Q: The target is a hemerythrin-like domain-containing protein from a hydrothermal vent metagenome.

Target sequence: MFDFLFPSKNKQLVKKWIKEHRKIVSLANAIIEAYKKGDLKKAKKRLNQLNNLTIEHLMQEDLSFYKLKKNSNKLEVETIEKITEFTDTFGGTKVTLMNFISKYAKPNVELDKEFINTFKILAGILVERIQFEESNLYQALIKE

Starting minibinder: MTEEELDEIIEELYKQIKKLQKLSQKVEAKEDDDDDEDDDIINELYDLKQALYWAFIFVQSILDSL

Co-folded model of the target and the binder:
């Protein structure tokens, strides 16, 4: 009855995560722009911000989806199927993405041509993951 | 080790990573272009955060297999 005045805990989490997605995309674009201008110090600073934000974001999501899956006897079959599809599609790329970001975020690792070419590809994969999360998984989390 | 004990570990890992991120921000707030020792500390903090993240992923993998 009062959900629209006092959002549930899951609705608050989804709202927070959508904000984090917008910041993740903004940081990725800022890194590309700073690199293009030759401002590698700024690109590095934005990259370590991205690293910190994505680690925290992914951990909280993973923990929340684990808890949801743990109560799977109460879940719709469609929800279980969407979680499985997400895992199959994006599970391996999560590790690759985080290894890449963490490597290049370190102060002693230079941002070179290999970095920017690979980062643009991985940023595209990030956007695809975000779109799947917002269209599918977050809707399931809100219903639970 | 029980599922409940693993749940507690994964929550603690999340908590510790948040603390390390706050510490990293505090260290990095000093703009110090000439201090190579700060870079070493910052590198160690990144390594520690990554190690805790890998531990989190590992414990989650165990929980998923249960």
């Amino acid at each position: 009855m009062f959900d629209f005045l006092f959002p549930s805990k899951n609705k608050q989490l989804v709202k927070k995560w959508i904000k984090e997605h917008r910041k993740i995309v903004s940081l990725a674009n800022a890194i590309i722009e700073a690199y293009k201008k030759g401002d590698l110090k700024k690109a590095k600073k934005r990259l370590n911000q991205l690293n910190n934000l994505t680690i925290e974001h992914l951990m909280q999501e993973d923990l929340s989806f684990y808890k949801l899956k743990k109560n799977s006897n109460k879940l719709e079959v469609e929800t279980i199927e969407k979680i499985t599809e997400f895992t199959d599609t994006f599970g391996g790329t999560k590790v690759t993405l985080m290894n890449f970001i963490s490597k290049y975020a370190k102060p002693n690792v230079e941002l070179d041509k290999e970095f920017i070419n690979t980062f643009k590809i991985l940023a595209g994969i990030l956007v695809e993951r975000i779109q799947f999360e917002e269209s599918n998984l977050y809707q399931a989390l809100i219903k639970e | 080790m029980t599922e409940e004990e693993l749940d507690e570990i994964i929550e603690e890992l999340y908590k510790q990573i948040k603390k390390l991120q706050k510490l990293s921000q505090k260290v990095e707030a000093k703009e110090d272009d000439d201090d190579d020792e700060d870079d070493d500390i910052i590198n160690e903090l990144y390594d520690l955060k990554q190690a805790l993240y890998w531990a989190f992923i590992f414990v989650q993998s165990i929980l998923d297999s249960l």

A: All structures and binding effects here are model predictions, so experiments might show something different.

Q: What's the likely effect of E11→G, L13→F, Y14→K and I17→V together in the binder's first helix?

A: Likely a loss in binding. Neither the start nor this mutant settles reliably on the target, so contacts cannot explain it. The start remains the best design so far.

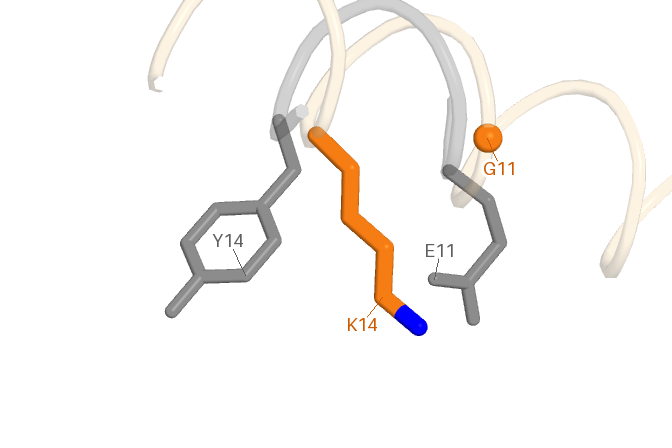
Binder edits Y14→K and E11→G, with the old binder laid onto the new pose and no target residue near enough to draw; close-ups show old side chains gray, new ones orange and target residues blue. In every panel, a dashed line is a polar contact in that particular model; a bond that most other predictions lack is treated as absent in the text.

Q: Is the E3→L mutant worth synthesizing for tighter binding?

A: Probably not; predicted binding looks unchanged. Trading charge for a greasy side chain early in the first helix leaves the placement uncertain.

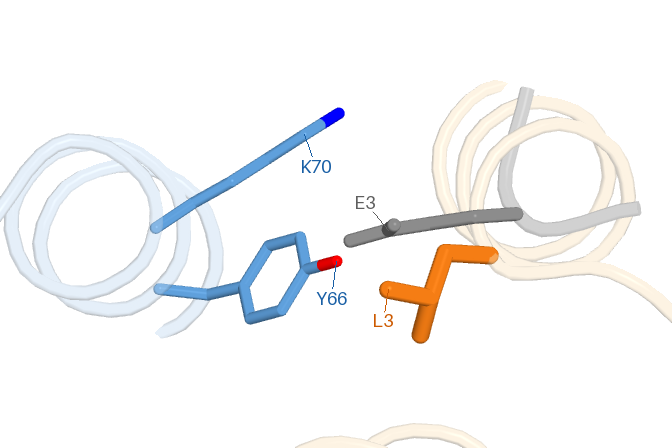
E3→L with target Y66 and K70.

Q: How would E31→D change engagement with the target?

A: Predicted engagement stays the same. The shorter acid, at the end of the first helix, finds no lasting partner.

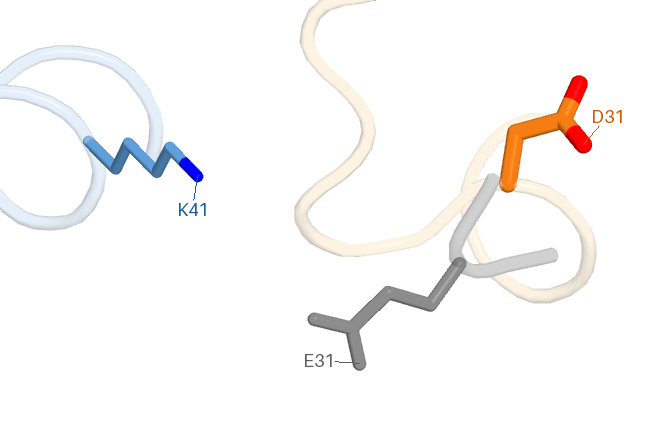
E31→D with target K41.

Q: Is D39→Y harmful or helpful to the complex?

A: Neither; it is predicted to be roughly neutral. The new ring on the second helix rests against target P107, but the edit is not kept.

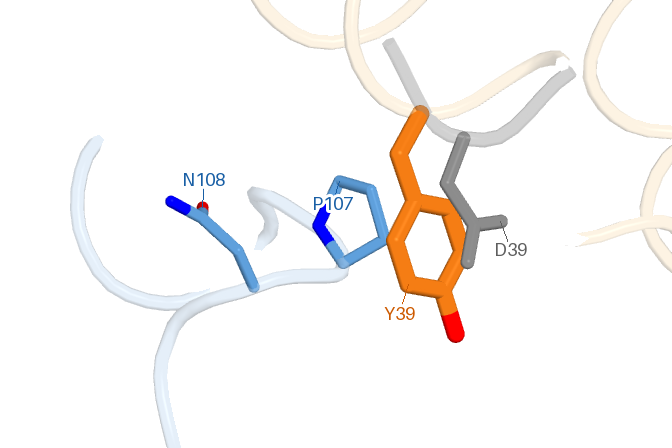
D39→Y with target P107 and N108.

Q: What's the likely effect of D7→E?

A: Likely a gain in binding. Where the placement was uncertain, this first-helix glutamate now forms a salt bridge with target K70 and both packs against and hydrogen-bonds to target Y66. Its extra carbon plausibly supplies the reach. This becomes the best design so far.

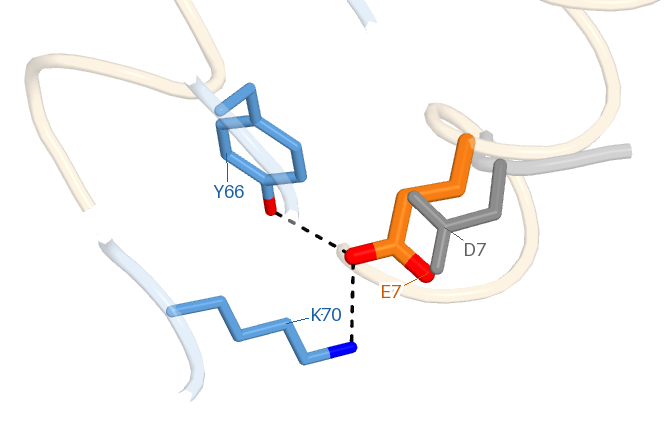
D7→E with target Y66 and K70.

Q: Is Q50→N worth making?

A: Probably not; predicted binding is similar. On the second helix, glutamine hydrogen-bonds to target N99 and S102. The shorter asparagine keeps only S102, suggesting the other bond is dispensable.

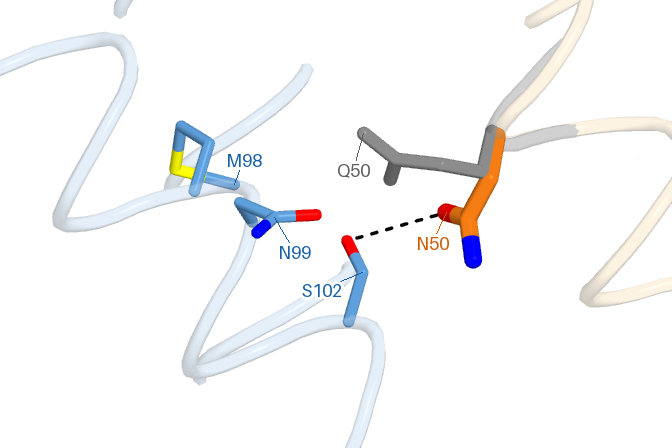
Q50→N with target M98, N99 and S102.

Q: How would D32→E with Y53→F change engagement?

A: They are predicted to strengthen it, and both carry forward. Binder loop residue 32 has no stable contact either way. On the second helix, F53 lies against target I55, M59 and M98 as tyrosine did, and shedding a hydroxyl may suit that greasy patch. Binder I17, E28 and I57 also gain contacts with target I55, N48 and K94, respectively. Neither edit can be credited alone.

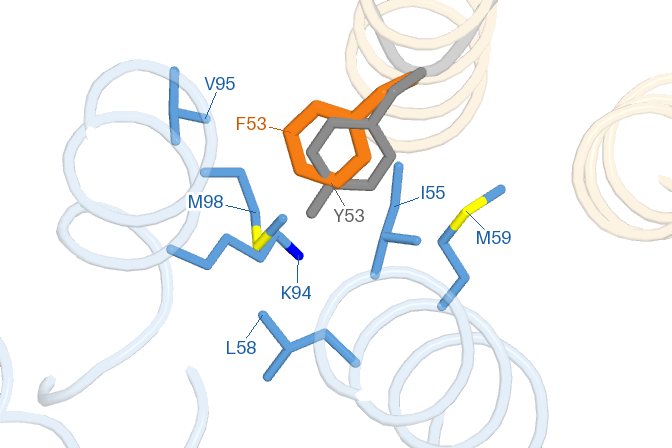
Y53→F with target I55, L58, M59, K94, V95 and M98.

Q: Is Q21→T harmful or helpful?

A: Neither, by prediction. This first-helix glutamine hydrogen-bonds to target E56 and the backbone of target N52, while threonine only packs against N52. Those exposed bonds may add little, since water can replace them. Q21 stays.

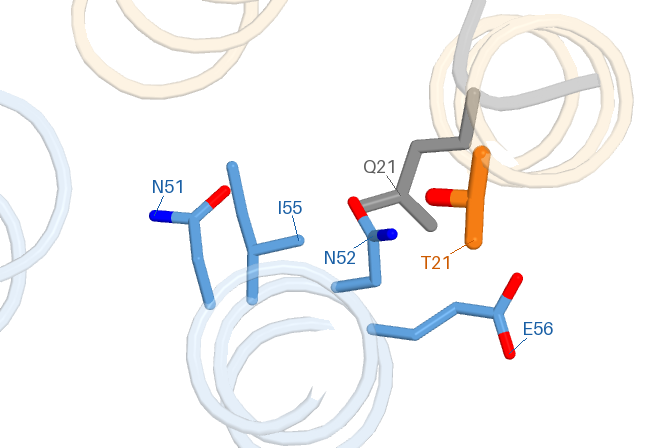
Q21→T with target N51, N52, I55 and E56.

Q: What's the likely effect of combining E3→P, I10→M, Y14→F and K49→I?

A: Likely a large gain in binding, making this the best design so far. On the first helix, P3 only grazes target Y66, where glutamate made a hydrogen bond. M10 keeps isoleucine's contact with target L63, and F14 adds L63 to tyrosine's contacts with target E56, M59 and Q60. On the second helix, I49 gives up lysine's bond to target N52 and just brushes target I55.

Binder Y46 also gains hydrogen bonds to the backbone of target S102 and K106, while binder E7 loses its bond to target Y66. Better nonpolar packing around target L63 is a plausible cause, but no edit is isolated.

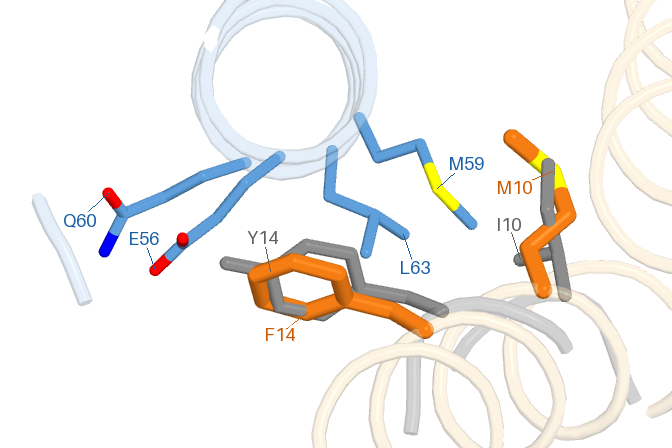
Y14→F and I10→M with target E56, M59, Q60 and L63.

Q: Is E4→D worth synthesizing?

A: Probably not; predicted binding holds level. This first-helix position goes from no regular contact to a glancing one with target K70, apparently too little to matter.

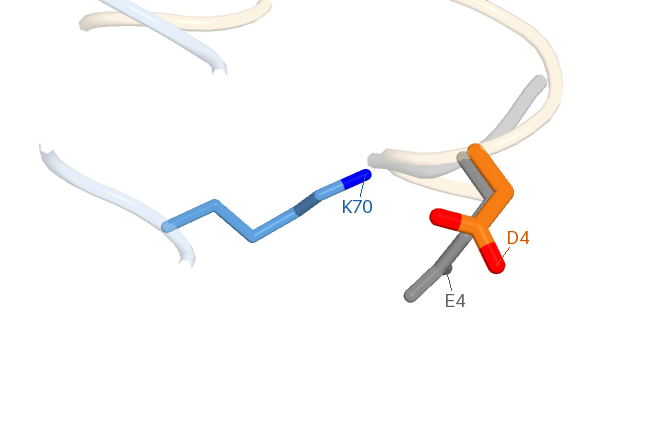
E4→D with target K70.

Q: How would L52→Q change engagement?

A: It is expected to leave engagement unchanged. Neither side chain at this second-helix position stays in touch with the target.

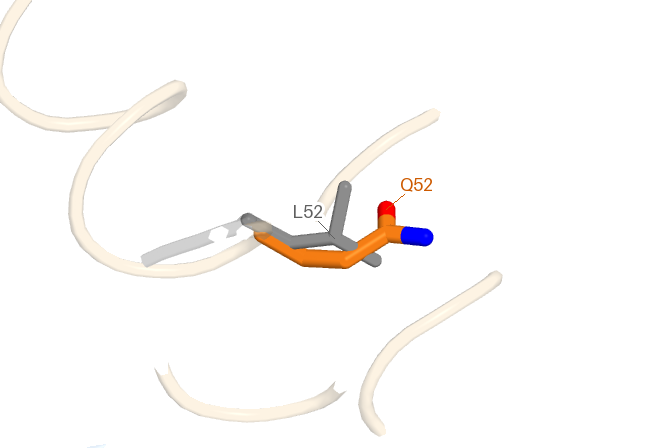
L52→Q, with no target residue near enough to draw.

Q: Is Y46→S with W54→S harmful or helpful?

A: Harmful, the predictions say. The second helix loses two large rings. Y46 made two backbone hydrogen bonds and lay against target S102, A105, K106 and P107; serine keeps only the packing on K106. W54 covered target V95, M98 and N99; serine scarcely reaches V95. Lost packing is a likely cause, though this pair cannot show which ring matters.

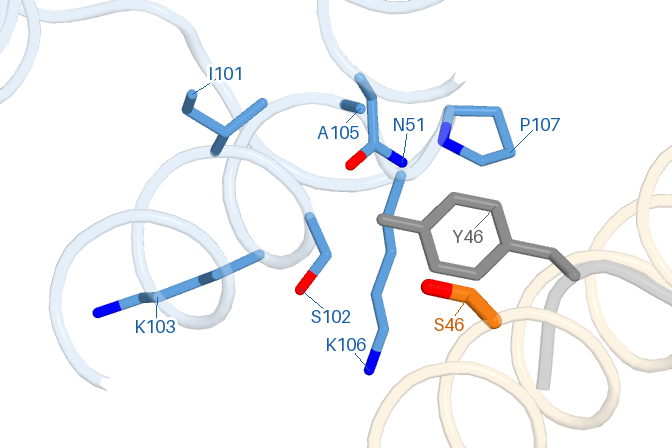
Y46→S with target N51, I101, S102, K103 and A105 through P107.

Q: What's the likely effect of E7→L, Q21→E, D47→E and F53→A together?

A: Likely a loss in binding. On the first helix, L7 still meets target Y66 but cannot form the salt bridge to target K70, and E21 drops the backbone bond to target N52. On the second, E47 loses aspartate's salt bridge to target K106, while A53 keeps target M98 but leaves I55 and M59. Lost charge pairing and reduced hydrophobic cover could both contribute.

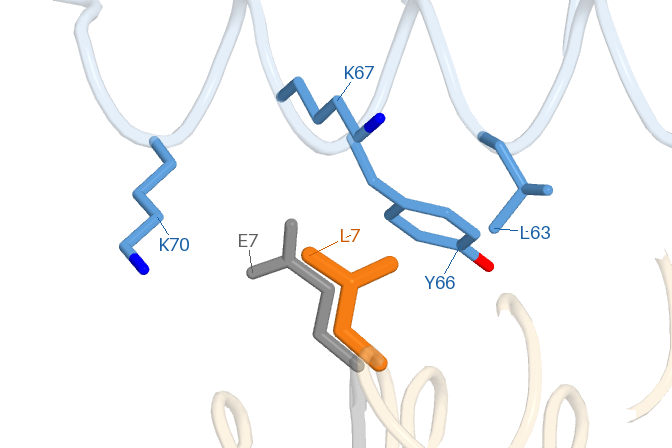
E7→L with target L63, Y66, K67 and K70.

Q: Is Y46→S alone worth making?

A: Probably not; predicted binding looks unchanged. Serine holds none of tyrosine's contacts, while binder Q50 gains a hydrogen bond to target N51. This suggests that W54→S drove the earlier pair's loss, although the two edits could interact.

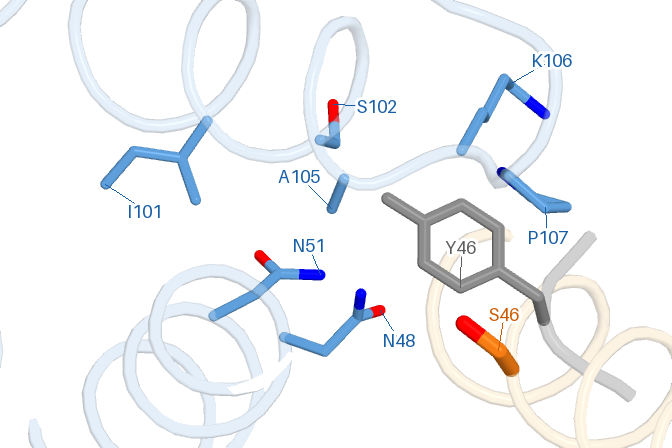
Y46→S with target N48, N51, I101, S102 and A105 through P107.

Q: How would Y46→F change engagement?

A: Predicted engagement stays about the same. The ring still lies on target A105, K106 and P107, but without the hydroxyl both backbone bonds vanish. As with serine, they seem expendable. Y46 stays.

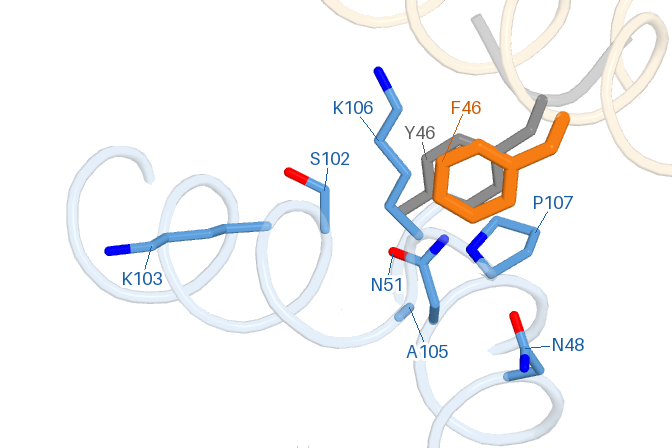
Y46→F with target N48, N51, S102, K103 and A105 through P107.

Q: Is I17→N harmful or helpful?

A: Helpful, by prediction, and it becomes the best design so far. Isoleucine on the first helix touches target I55 and M59, whereas asparagine touches only M59. Binder K18 now meets target E56, and binder Y46 shifts toward target N48 and N52. The helices may seat better, but the contacts offer no clear explanation.

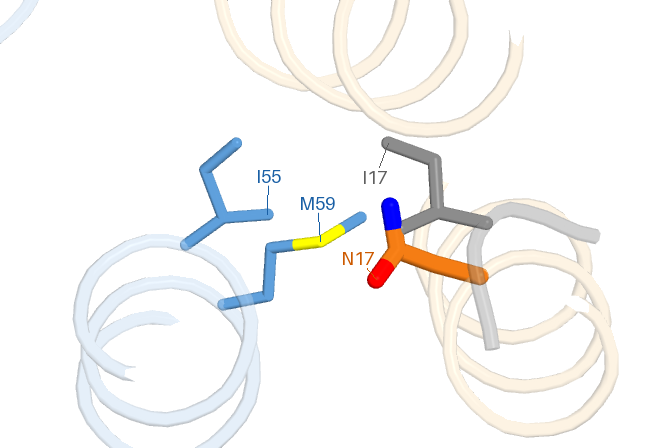
I17→N with target I55 and M59.

Q: What's the likely effect of F14→W?

A: Likely no real change in binding. Tryptophan keeps the contacts with target M59, Q60 and L63 and adds a hydrogen bond to target E56. Phenylalanine seems to supply enough packing already, and it stays.

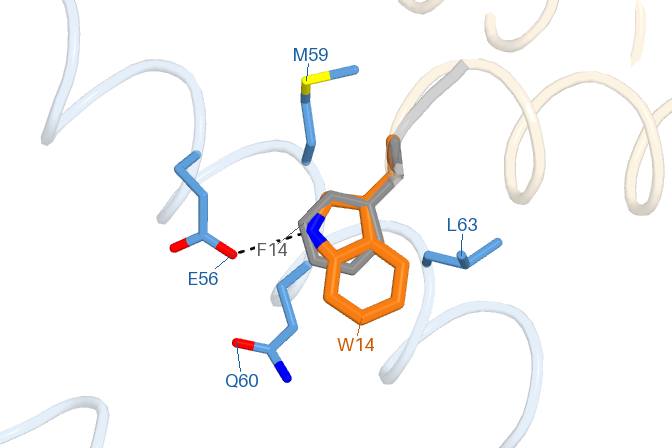
F14→W with target E56, M59, Q60 and L63.

Q: Is Q50→D with L52→Q worth synthesizing?

A: Probably not; predicted binding is much the same. Aspartate keeps the hydrogen bond to target N51 but loses contact with target S102, and binder residue 52 only skims target M59 either way. Both second-helix positions appear tolerant.

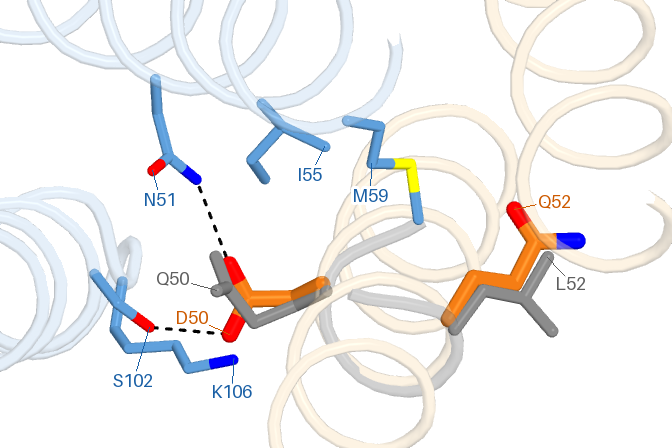
Q50→D and L52→Q with target N51, I55, M59, S102 and K106.

Q: Which design is best overall?

A: The one carrying E3→P, D7→E, I10→M, Y14→F, I17→N, D32→E, K49→I and Y53→F. It is predicted to bind far better than the start, with a confidently modelled interface.

Final sequence: MTPEELEEIMEELFKQNKKLQKLSQKVEAKEEDDDDEDDDIINELYDLIQALFWAFIFVQSILDSL

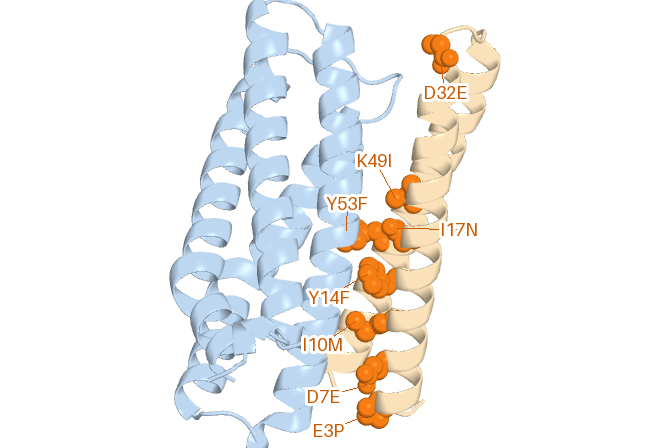
The final complex, with the target pale blue, the binder pale orange and side chains that differ from the start as orange spheres.

Q: What does this target want from a binder?

A: The predictions favor two helices laying nonpolar side chains over target I55, L58, M59, L63 and M98. Binder M10, F14, F53, W54 and F56 provide that cover, with an aromatic ring at 14 and large rings at 53 and 54, though their individual shares are uncertain.

Around that patch, they favor acids facing the target's lysines: binder E7 with K70, E11 with K67 and D47 with K106. The best support is for position 7, where glutamate outperforms aspartate. At binder position 17, asparagine is preferred to isoleucine.

They argue against combinations that shrink binder 53 or 54 or break those salt bridges. Binder positions 21, 46, 50 and 52 tolerate the replacements tried, and an extra hydrogen bond does not by itself promise tighter predicted binding.